The surface covered by this nanobody lay on a MucBP domain-containing protein from Streptococcus suis, where short strands and their neighboring loops offered acidic side chains, exposed backbone and a little hydrophobic surface. All structures and binding outcomes below came from computation, and none was measured.

Target sequence: AHAPENGVVKEGEQTITYEYKEKVETPVVKTGSVVARYVIEGTEDEIADDKSVKPTDTPVDEPYGDTPPATITKDGKTYELVRTRTNEGDAPSNGTVVEGEQTITYEYKEKVETPV

Starting nanobody: QVQLVESGGGLVQAGGSLRLSCAASGRTFSIRAMGWFRQAPGKEREFVAAIGWRLGSTYYADSVKGRFTISRDNAKNTVYLQMNSLKPEDTAVYYCAASTSSQGPFSAEENYDYWGQGTQVTVSS

Computed backbone of the complex, before any changes:
Amino acid sequence: AHAPENGVVKEGEQTITYEYKEKVETPVVKTGSVVARYVIEGTEDEIADDKSVKPTDTPVDEPYGDTPPATITKDGKTYELVRTRTNEGDAPSNGTVVEGEQTITYEYKEKVETPV
Amino acid sequence: QVQLVESGGGLVQAGGSLRLSCAASGRTFSIRAMGWFRQAPGKEREFVAAIGWRLGSTYYADSVKGRFTISRDNAKNTVYLQMNSLKPEDTAVYYCAASTSSQGPFSAEENYDYWGQGTQVTVSS
Repeated sequence: AHAPENGVVKEGEQTITYEYKEKVETPVVKTGSVVARYVIEGTEDEIADDKSVKPTDTPVDEPYGDTPPATITKDGKTYELVRTRTNEGDAPSNGTVVEGEQTITYEYKEKVETPV
Repeated sequence: QVQLVESGGGLVQAGGSLRLSCAASGRTFSIRAMGWFRQAPGKEREFVAAIGWRLGSTYYADSVKGRFTISRDNAKNTVYLQMNSLKPEDTAVYYCAASTSSQGPFSAEENYDYWGQGTQVTVSS
């Protein structure tokens, strides 16, 4: 009775079929992503390429955490970390993934050469 | 302030395709995501698709997954919705929207701060 009769669910026992065919019941996993960006304090001027903290298609509720570099060098200048920005459009450096794209913004200021 | 201008709507036969465009201008540096919503007559506006501004991550409503593709041209601050295998139930006014928040799901209408005027898509059987 498990013979492959065409498509009709005769069951037989058969099975088959459509019980798995109800794959519409496969849950849709909601996903998000987390990206870090690096800007000069108080501006939107970027000083390094973005970092993917959690890639696209990361499941919602997955925990994330990121530690930014203490310094960044760009165009011969050294920038030091000041803070993680906490404006409404910014994500925290640690949290859980939500649906969509979360952006962590790290702020840096140019290190001034110490005069003699 | 961000301004959004949609284009590309029209009449198409079932099984056909359309591509919608939405150009963003103004203070686009504040955008975290852009998306498309639609409203059919007598129904509430519903989420269609969204794309993240920096990584390009995408999310789709179940009803369009596999048929619609959202994409972005970073140089033009423009997002596109390629709509294939169109069905009469896809008939609606399609709205482009932009979000400035990282704190909520891209599928949630209340997370979008800026909206276009809408473009009509009509799919005939």

Numbering is sequential along each chain, not by an antibody scheme. At the start, the binder's CDR2 loop gathered around target Glu101 and Val35, CDR1 reached Glu44 and Asp90, and CDR3 lay beside Gly89 and the stretch from Glu99 to Thr103.

## Variant 1: G52Y

Binder Gly52, in CDR2, only grazed target Glu101. With tyrosine there, predicted binding was essentially unchanged. The ring rested against target Gly100 and Glu101, but the pose shifted, and binder Trp53 and Gly56 lost their backbone hydrogen bonds to Glu101. Gains and losses probably canceled, and the starting design remained the current lead.

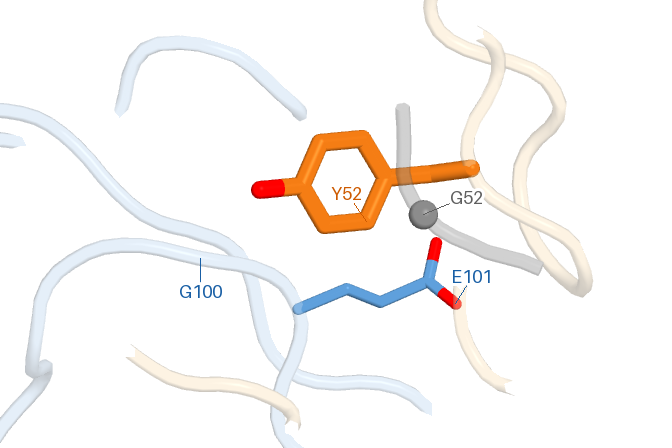
G52Y beside target Gly100 and Glu101, with the old residue in gray, the new one in orange and the target in blue. The close-ups each come from a single predicted structure, whose polar contacts are dashed; the text follows the consensus of the predictions, so the two can differ.

## Variant 2: L55P/G56N/S57G/Y59F

In the binder's CDR2, Leu55 lay against target Val35, and Leu55, Gly56 and Ser57 all hydrogen-bonded to Glu101. Ser57 also met target Ser33 and Thr56, while Tyr59 skimmed Glu99. Predicted binding was reduced, and the complex could not be modelled reliably. Proline has no backbone NH to offer a carboxylate, which may have mattered, although no replacement was isolated.

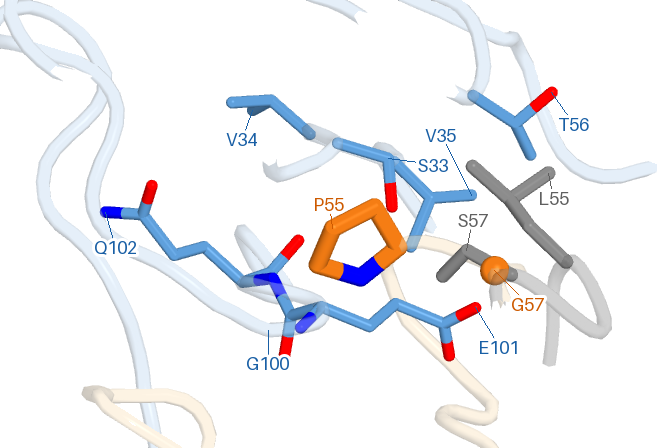
L55P and S57G overlaid on the earlier pose, near target Ser33, Val35 and Glu101.

## Variant 3: G52L/R54K/L55P/F106Y

Binder Arg54 formed salt bridges with target Glu46 and Asp50 and leaned on Val35 and Arg37. Gly52 and Leu55 sat by target Glu101, and Phe106, in CDR3, covered Gly100 and Glu101. The combination reduced predicted binding and left the pose uncertain. Pro55 was again a suspect, but all of these replacements bordered Glu101.

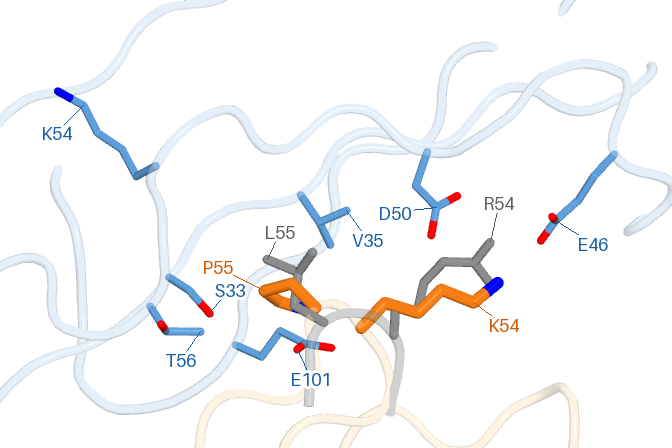
R54K and L55P overlaid on the earlier pose, near target Val35, Glu46, Asp50 and Glu101.

## Variant 4: G52R/Y59D/T100R/F106I

Binder Gly52, Tyr59 and Thr100 had only glancing contact with target Glu101, Glu99 and Gly89, respectively, whereas Phe106 sat firmly on Gly100 and Glu101. Predicted binding fell, with no dependable pose. Possible causes included the lost aromatic ring at 106 and an aspartate placed near acidic Glu99.

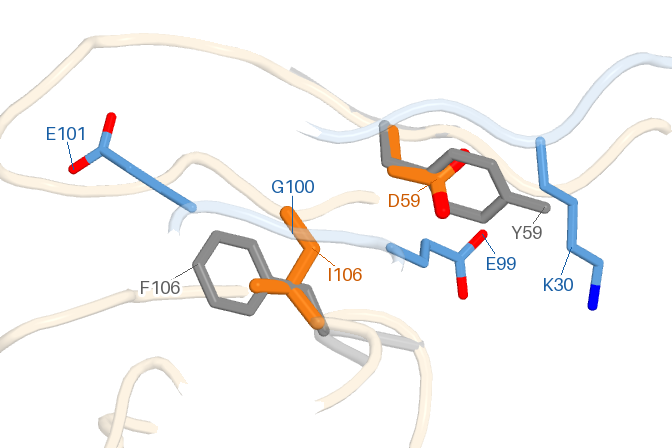
Y59D and F106I overlaid on the earlier pose, near target Glu99, Gly100 and Glu101.

## Variant 5: R32S/L55Y

Binder Arg32, in CDR1, paired with target Asp90 and hydrogen-bonded to the Gly89 backbone, despite lying near the positive Arg37. Leu55 nestled between target Val35 and Glu101. This pair reduced predicted binding, and the nanobody's placement became unclear. Serine could not form the salt bridge, and tyrosine may have been too bulky for the leucine's space.

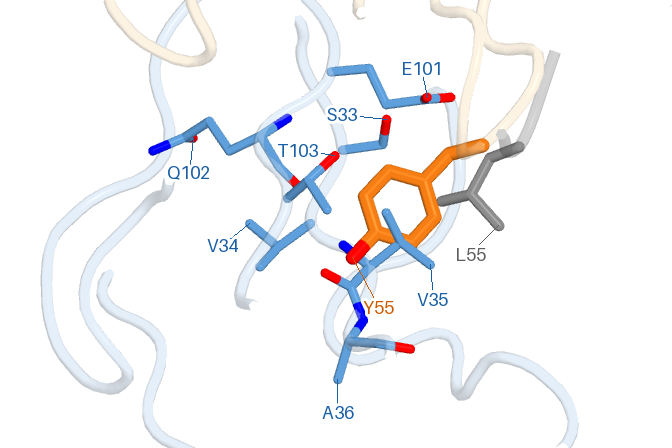
L55Y overlaid on the earlier pose, near target Ser33, Val35 and Glu101.

## Variant 6: S102G

Binder Ser102, in CDR3, hydrogen-bonded to the backbone of target Gly89 and Thr103. Removing its side chain improved predicted binding, and this variant became the current lead. Binder Gly102 and Gly104 now made backbone-to-backbone hydrogen bonds with target Glu101 and Glu99, respectively, although CDR2 gave up some of its own bonds. Glycine's small size and flexibility probably let the loop settle directly against the target's main chain.

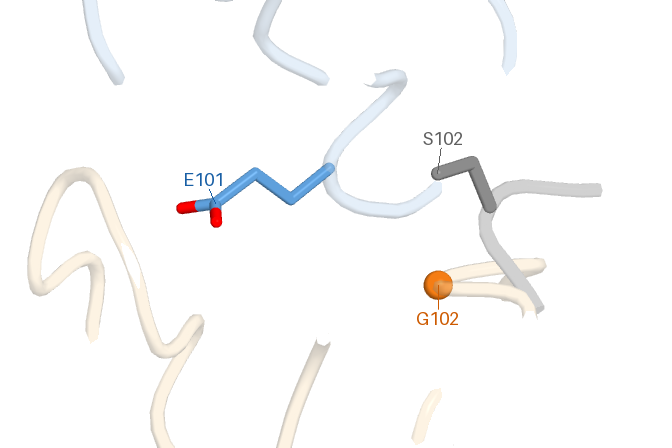
S102G beside target Glu101, with the old binder superimposed on the new pose.

## Variant 7: L55Q/S101H/G102N/F106N

Binder Leu55 touched target Val35, Ser101 brushed Gly89 and Glu101, Gly102 bonded to the Glu101 backbone, and Phe106 covered Gly100 and Glu101. Predicted binding was reduced. Gln55 gained hydrogen bonds to target Ser33 and Ser52, and Asn102 to Gly89 and Thr103, but His101 and Asn106 hardly reached the target, and binder Gly104 lost its bond to Glu99. The added polar contacts apparently did not make up for what was lost.

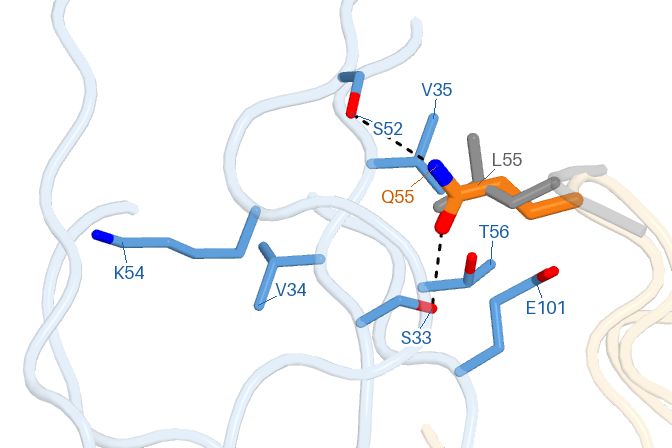
L55Q among target Ser33, Val35, Ser52 and Glu101.

## Variant 8: R32K/R54G/G56V/Y59D

Binder Arg32 paired with target Asp90, and Arg54 with Glu46 and Asp50. Gly56 just reached target Glu101, and Tyr59 had no consistent partner. A large reduction in predicted binding followed, without a trustworthy pose. Stripping the side chain from 54, crowding 56 or adding an acid at 59 could each have contributed.

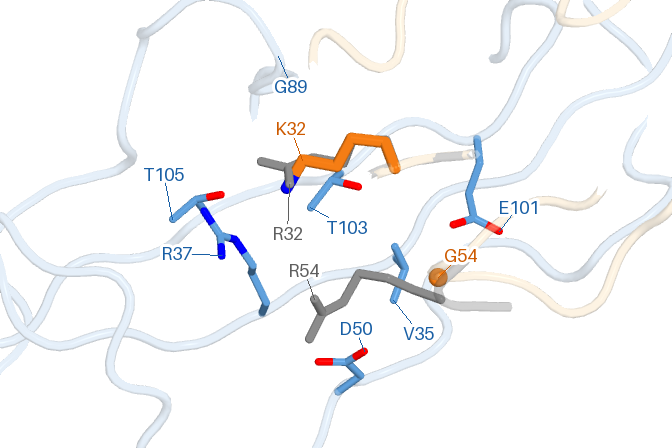
R54G and R32K overlaid on the earlier pose, near target Val35, Arg37, Asp50 and Gly89.

## Variant 9: S57Q/Y59I/S101A/Q103Y

These binder positions were lightly engaged: Ser57 rested on target Thr56, Tyr59 made no lasting contact, Ser101 skimmed Gly89 and Glu101, and Gln103 skimmed Glu99 and Gly100. Predicted binding improved greatly, and all four replacements were carried forward.

The longer Gln57 hydrogen-bonded to target Thr31 and Asp57 and lay against Gly32, Thr56 and Gly100. Ile59 met target Glu99 and Gly100, Tyr103 met Ala91 and Gln102, and Ala101 stayed marginal. The binder's backbone bonds also rearranged, with Gly102 now pairing with target Gly89 and Thr103, and Phe106 with Glu99. The broader footprint likely explained the gain, though no single replacement could be credited.

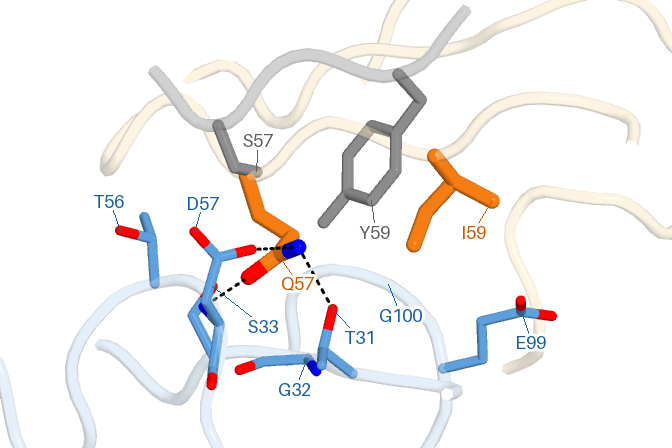
S57Q and Y59I beside target Thr31, Thr56, Asp57, Glu99 and Gly100.

## Variant 10: F106N

Binder Phe106 covered target Gly100 and Glu101 while its backbone bonded to Glu99. Asparagine alone sharply reduced predicted binding, and no convincing pose emerged. A glycine in the target leaves flat backbone exposed, which suits an aromatic ring, and a small polar amide probably could not cover it.

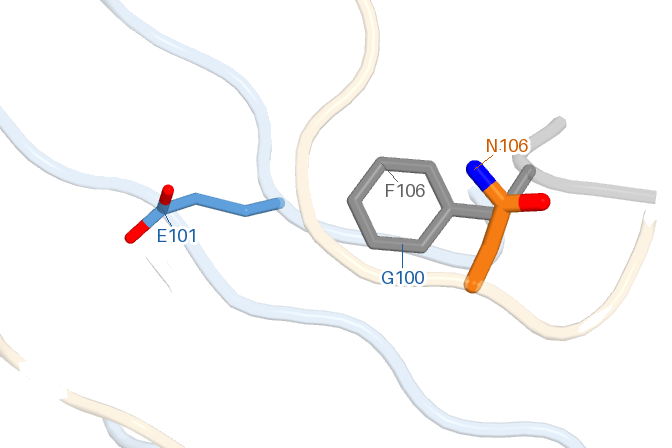
F106N beside target Gly100 and Glu101.

## Variant 11: G56P/G102I

Both binder glycines worked through their backbone, Gly56 bonding to target Glu101 and Gly102 to Gly89 and Thr103. Predicted binding was greatly reduced, and the binding mode was left unresolved. Proline removed a backbone NH and branched isoleucine added bulk at a close approach, so either could have been responsible.

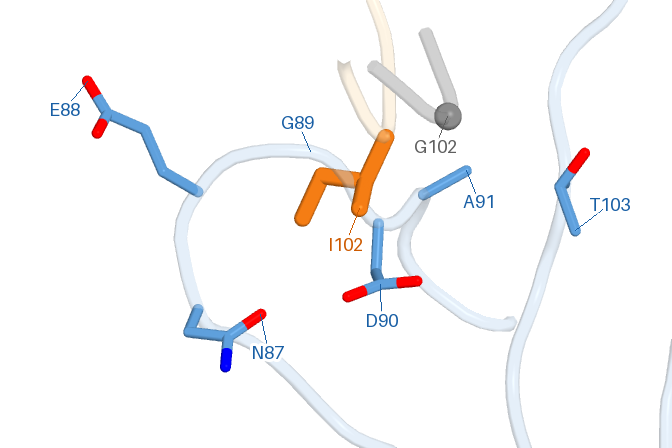
G102I overlaid on the earlier pose, near target Gly89, Asp90 and Thr103.

## Variant 12: R54T

Binder Arg54 bridged to target Glu46 and Asp50, leaned on Val35 and Arg37, and bonded to Glu101 through its backbone. Threonine left predicted binding about the same, and the current lead kept arginine. Thr54 lost the salt bridges but retained the backbone bond and contact with Val35 and Asp50. Relief of repulsion from target Arg37, plus a new salt bridge from binder Arg32 to target Glu44, may have compensated.

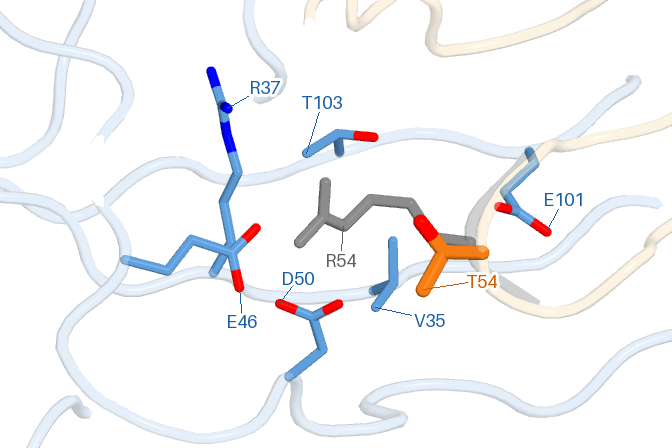
R54T near target Val35, Arg37, Glu46, Asp50 and Glu101.

## Variant 13: G52Y/F106N

Binder Gly52 sat at the edge of target Glu101, and Phe106 lay over Gly100 and Glu101. Replacing both reduced predicted binding substantially. Tyr52 reached those same target residues, but Asn106 held no stable contact, and binder Trp53 and Gly56 lost their bonds to Glu101. Given variants 1 and 10, F106N was the likely cause, and a ring supplied from position 52 did not substitute.

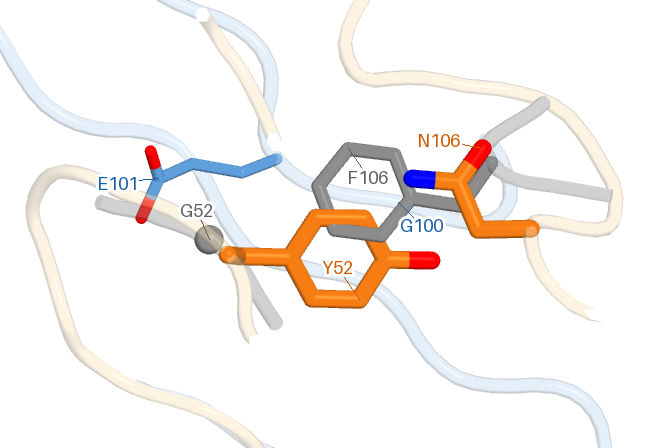
F106N and G52Y beside target Gly100 and Glu101.

## Variant 14: G52D/W53Y/L55F/P105W

Binder Gly52 bordered target Glu101, and Trp53 and Leu55 bonded to it through their backbone. Leu55 also touched target Val35 and Ser52, while Pro105 brushed Glu99. Predicted binding dropped steeply, and the model could not place the nanobody with confidence. An aspartate beside Glu101 could have been repelled, and the larger rings at 55 and 105 may not have fitted.

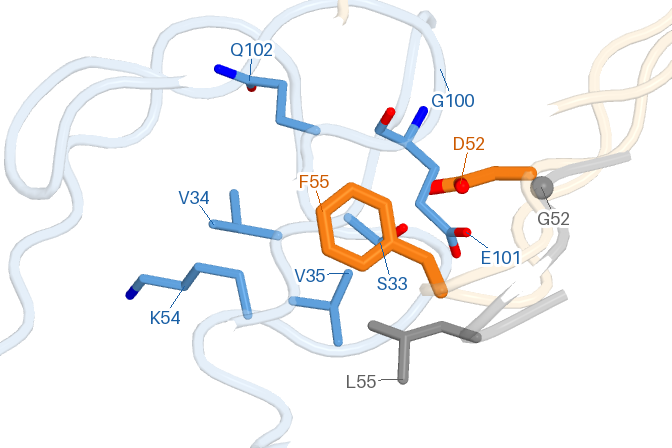
L55F and G52D overlaid on the earlier pose, near target Val35, Gly100 and Glu101.

## Variant 15: P105G/D113A

In the binder's CDR3, Pro105 made slight contact with target Glu99, and Asp113 had no regular partner. Predicted binding was improved, and both replacements entered the current lead. Gly105 took over the backbone bond to Glu99 from binder Phe106, plausibly helped by a free NH and greater flexibility. Ala113 remained off the interface, but losing a negative charge might also have helped against this acidic target.

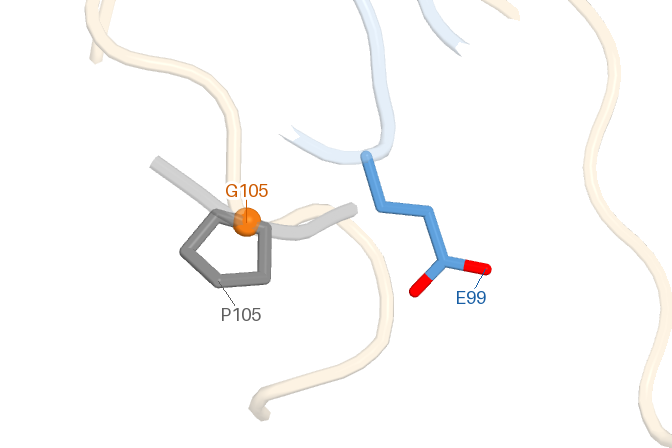
P105G beside target Glu99.

## Variant 16: L55D/Y103F

Binder Leu55 fitted among target Val35, Ser52 and Glu101, and Tyr103 now lay against Gly89, bonded backbone to backbone. The result was a large reduction in predicted binding. Asp55 hydrogen-bonded to target Ser33 but lost Val35 and brought its charge close to Glu101, while Phe103 kept only faint contacts. Repulsion and lost hydrophobic contact at 55 seemed likely causes, though the missing hydroxyl at 103 could also have mattered.

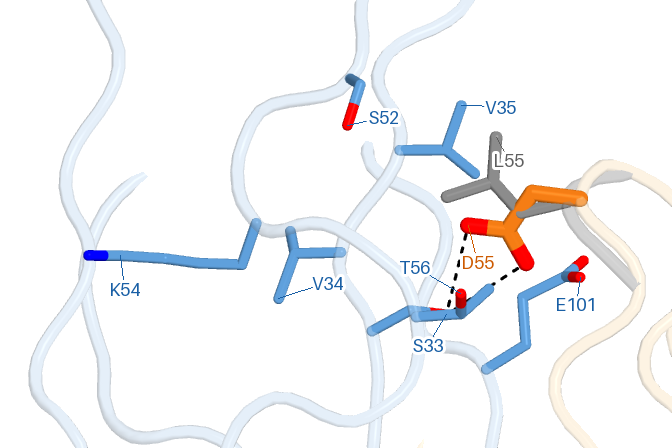
L55D among target Ser33, Val35, Thr56 and Glu101.

## Variant 17: R32T/L55V

Binder Arg32 paired with target Asp90 and rested on Thr103, near Arg37 and Arg85. Leu55 again occupied the space by target Val35. Predicted binding was much reduced, with no reliable model of the complex. Threonine could not keep the salt bridge, and the shorter valine may have fallen short of Val35.

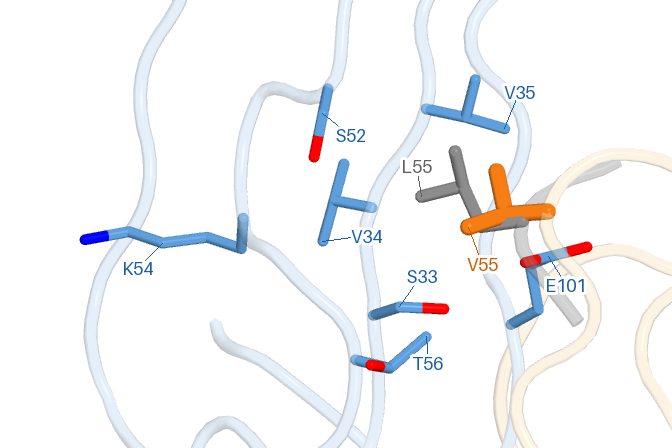
L55V overlaid on the earlier pose, near target Val35, Ser52 and Glu101.

## The final design and the target's preferences

The best design overall was variant 15, carrying S57Q/Y59I/S101A/S102G/Q103Y/P105G/D113A. Its predicted binding was greatly improved over the start, and its interface was modelled with confidence.

Final nanobody: QVQLVESGGGLVQAGGSLRLSCAASGRTFSIRAMGWFRQAPGKEREFVAAIGWRLGQTIYADSVKGRFTISRDNAKNTVYLQMNSLKPEDTAVYYCAASTAGYGGFSAEENYAYWGQGTQVTVSS

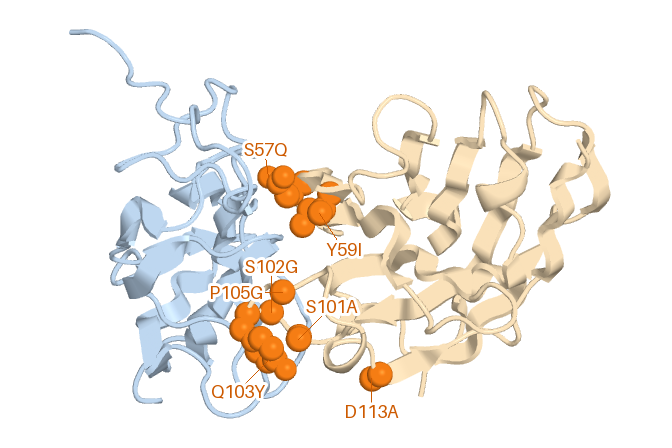
The whole final complex, with the target in pale blue, the binder in pale orange and side chains that differ from the start as orange spheres.

The predictions favored a binder that surrounded target Glu99, Gly100 and Glu101. The backbone of binder residues 53 to 56 bonded to Glu101, while glycines at 102 and 105 let CDR3 pair with the target's main chain. The clearest side-chain preference was for the ring of Phe106 over target Gly100. Binder Gln57, Ile59 and Tyr103, favored as a group, widened the footprint with a long polar arm, a branched hydrophobe and an aromatic.

The predictions also favored keeping binder Leu55 against target Val35 and Arg32 against target Asp90, although neither was changed alone. By contrast, the salt bridges of binder Arg54 could be given up, and position 52 tolerated tyrosine. The choices to avoid were a small polar residue at 106 and, on the weaker evidence of combined replacements, proline at 55 or 56, bulk at 102, and acidic side chains facing target Glu99 or Glu101.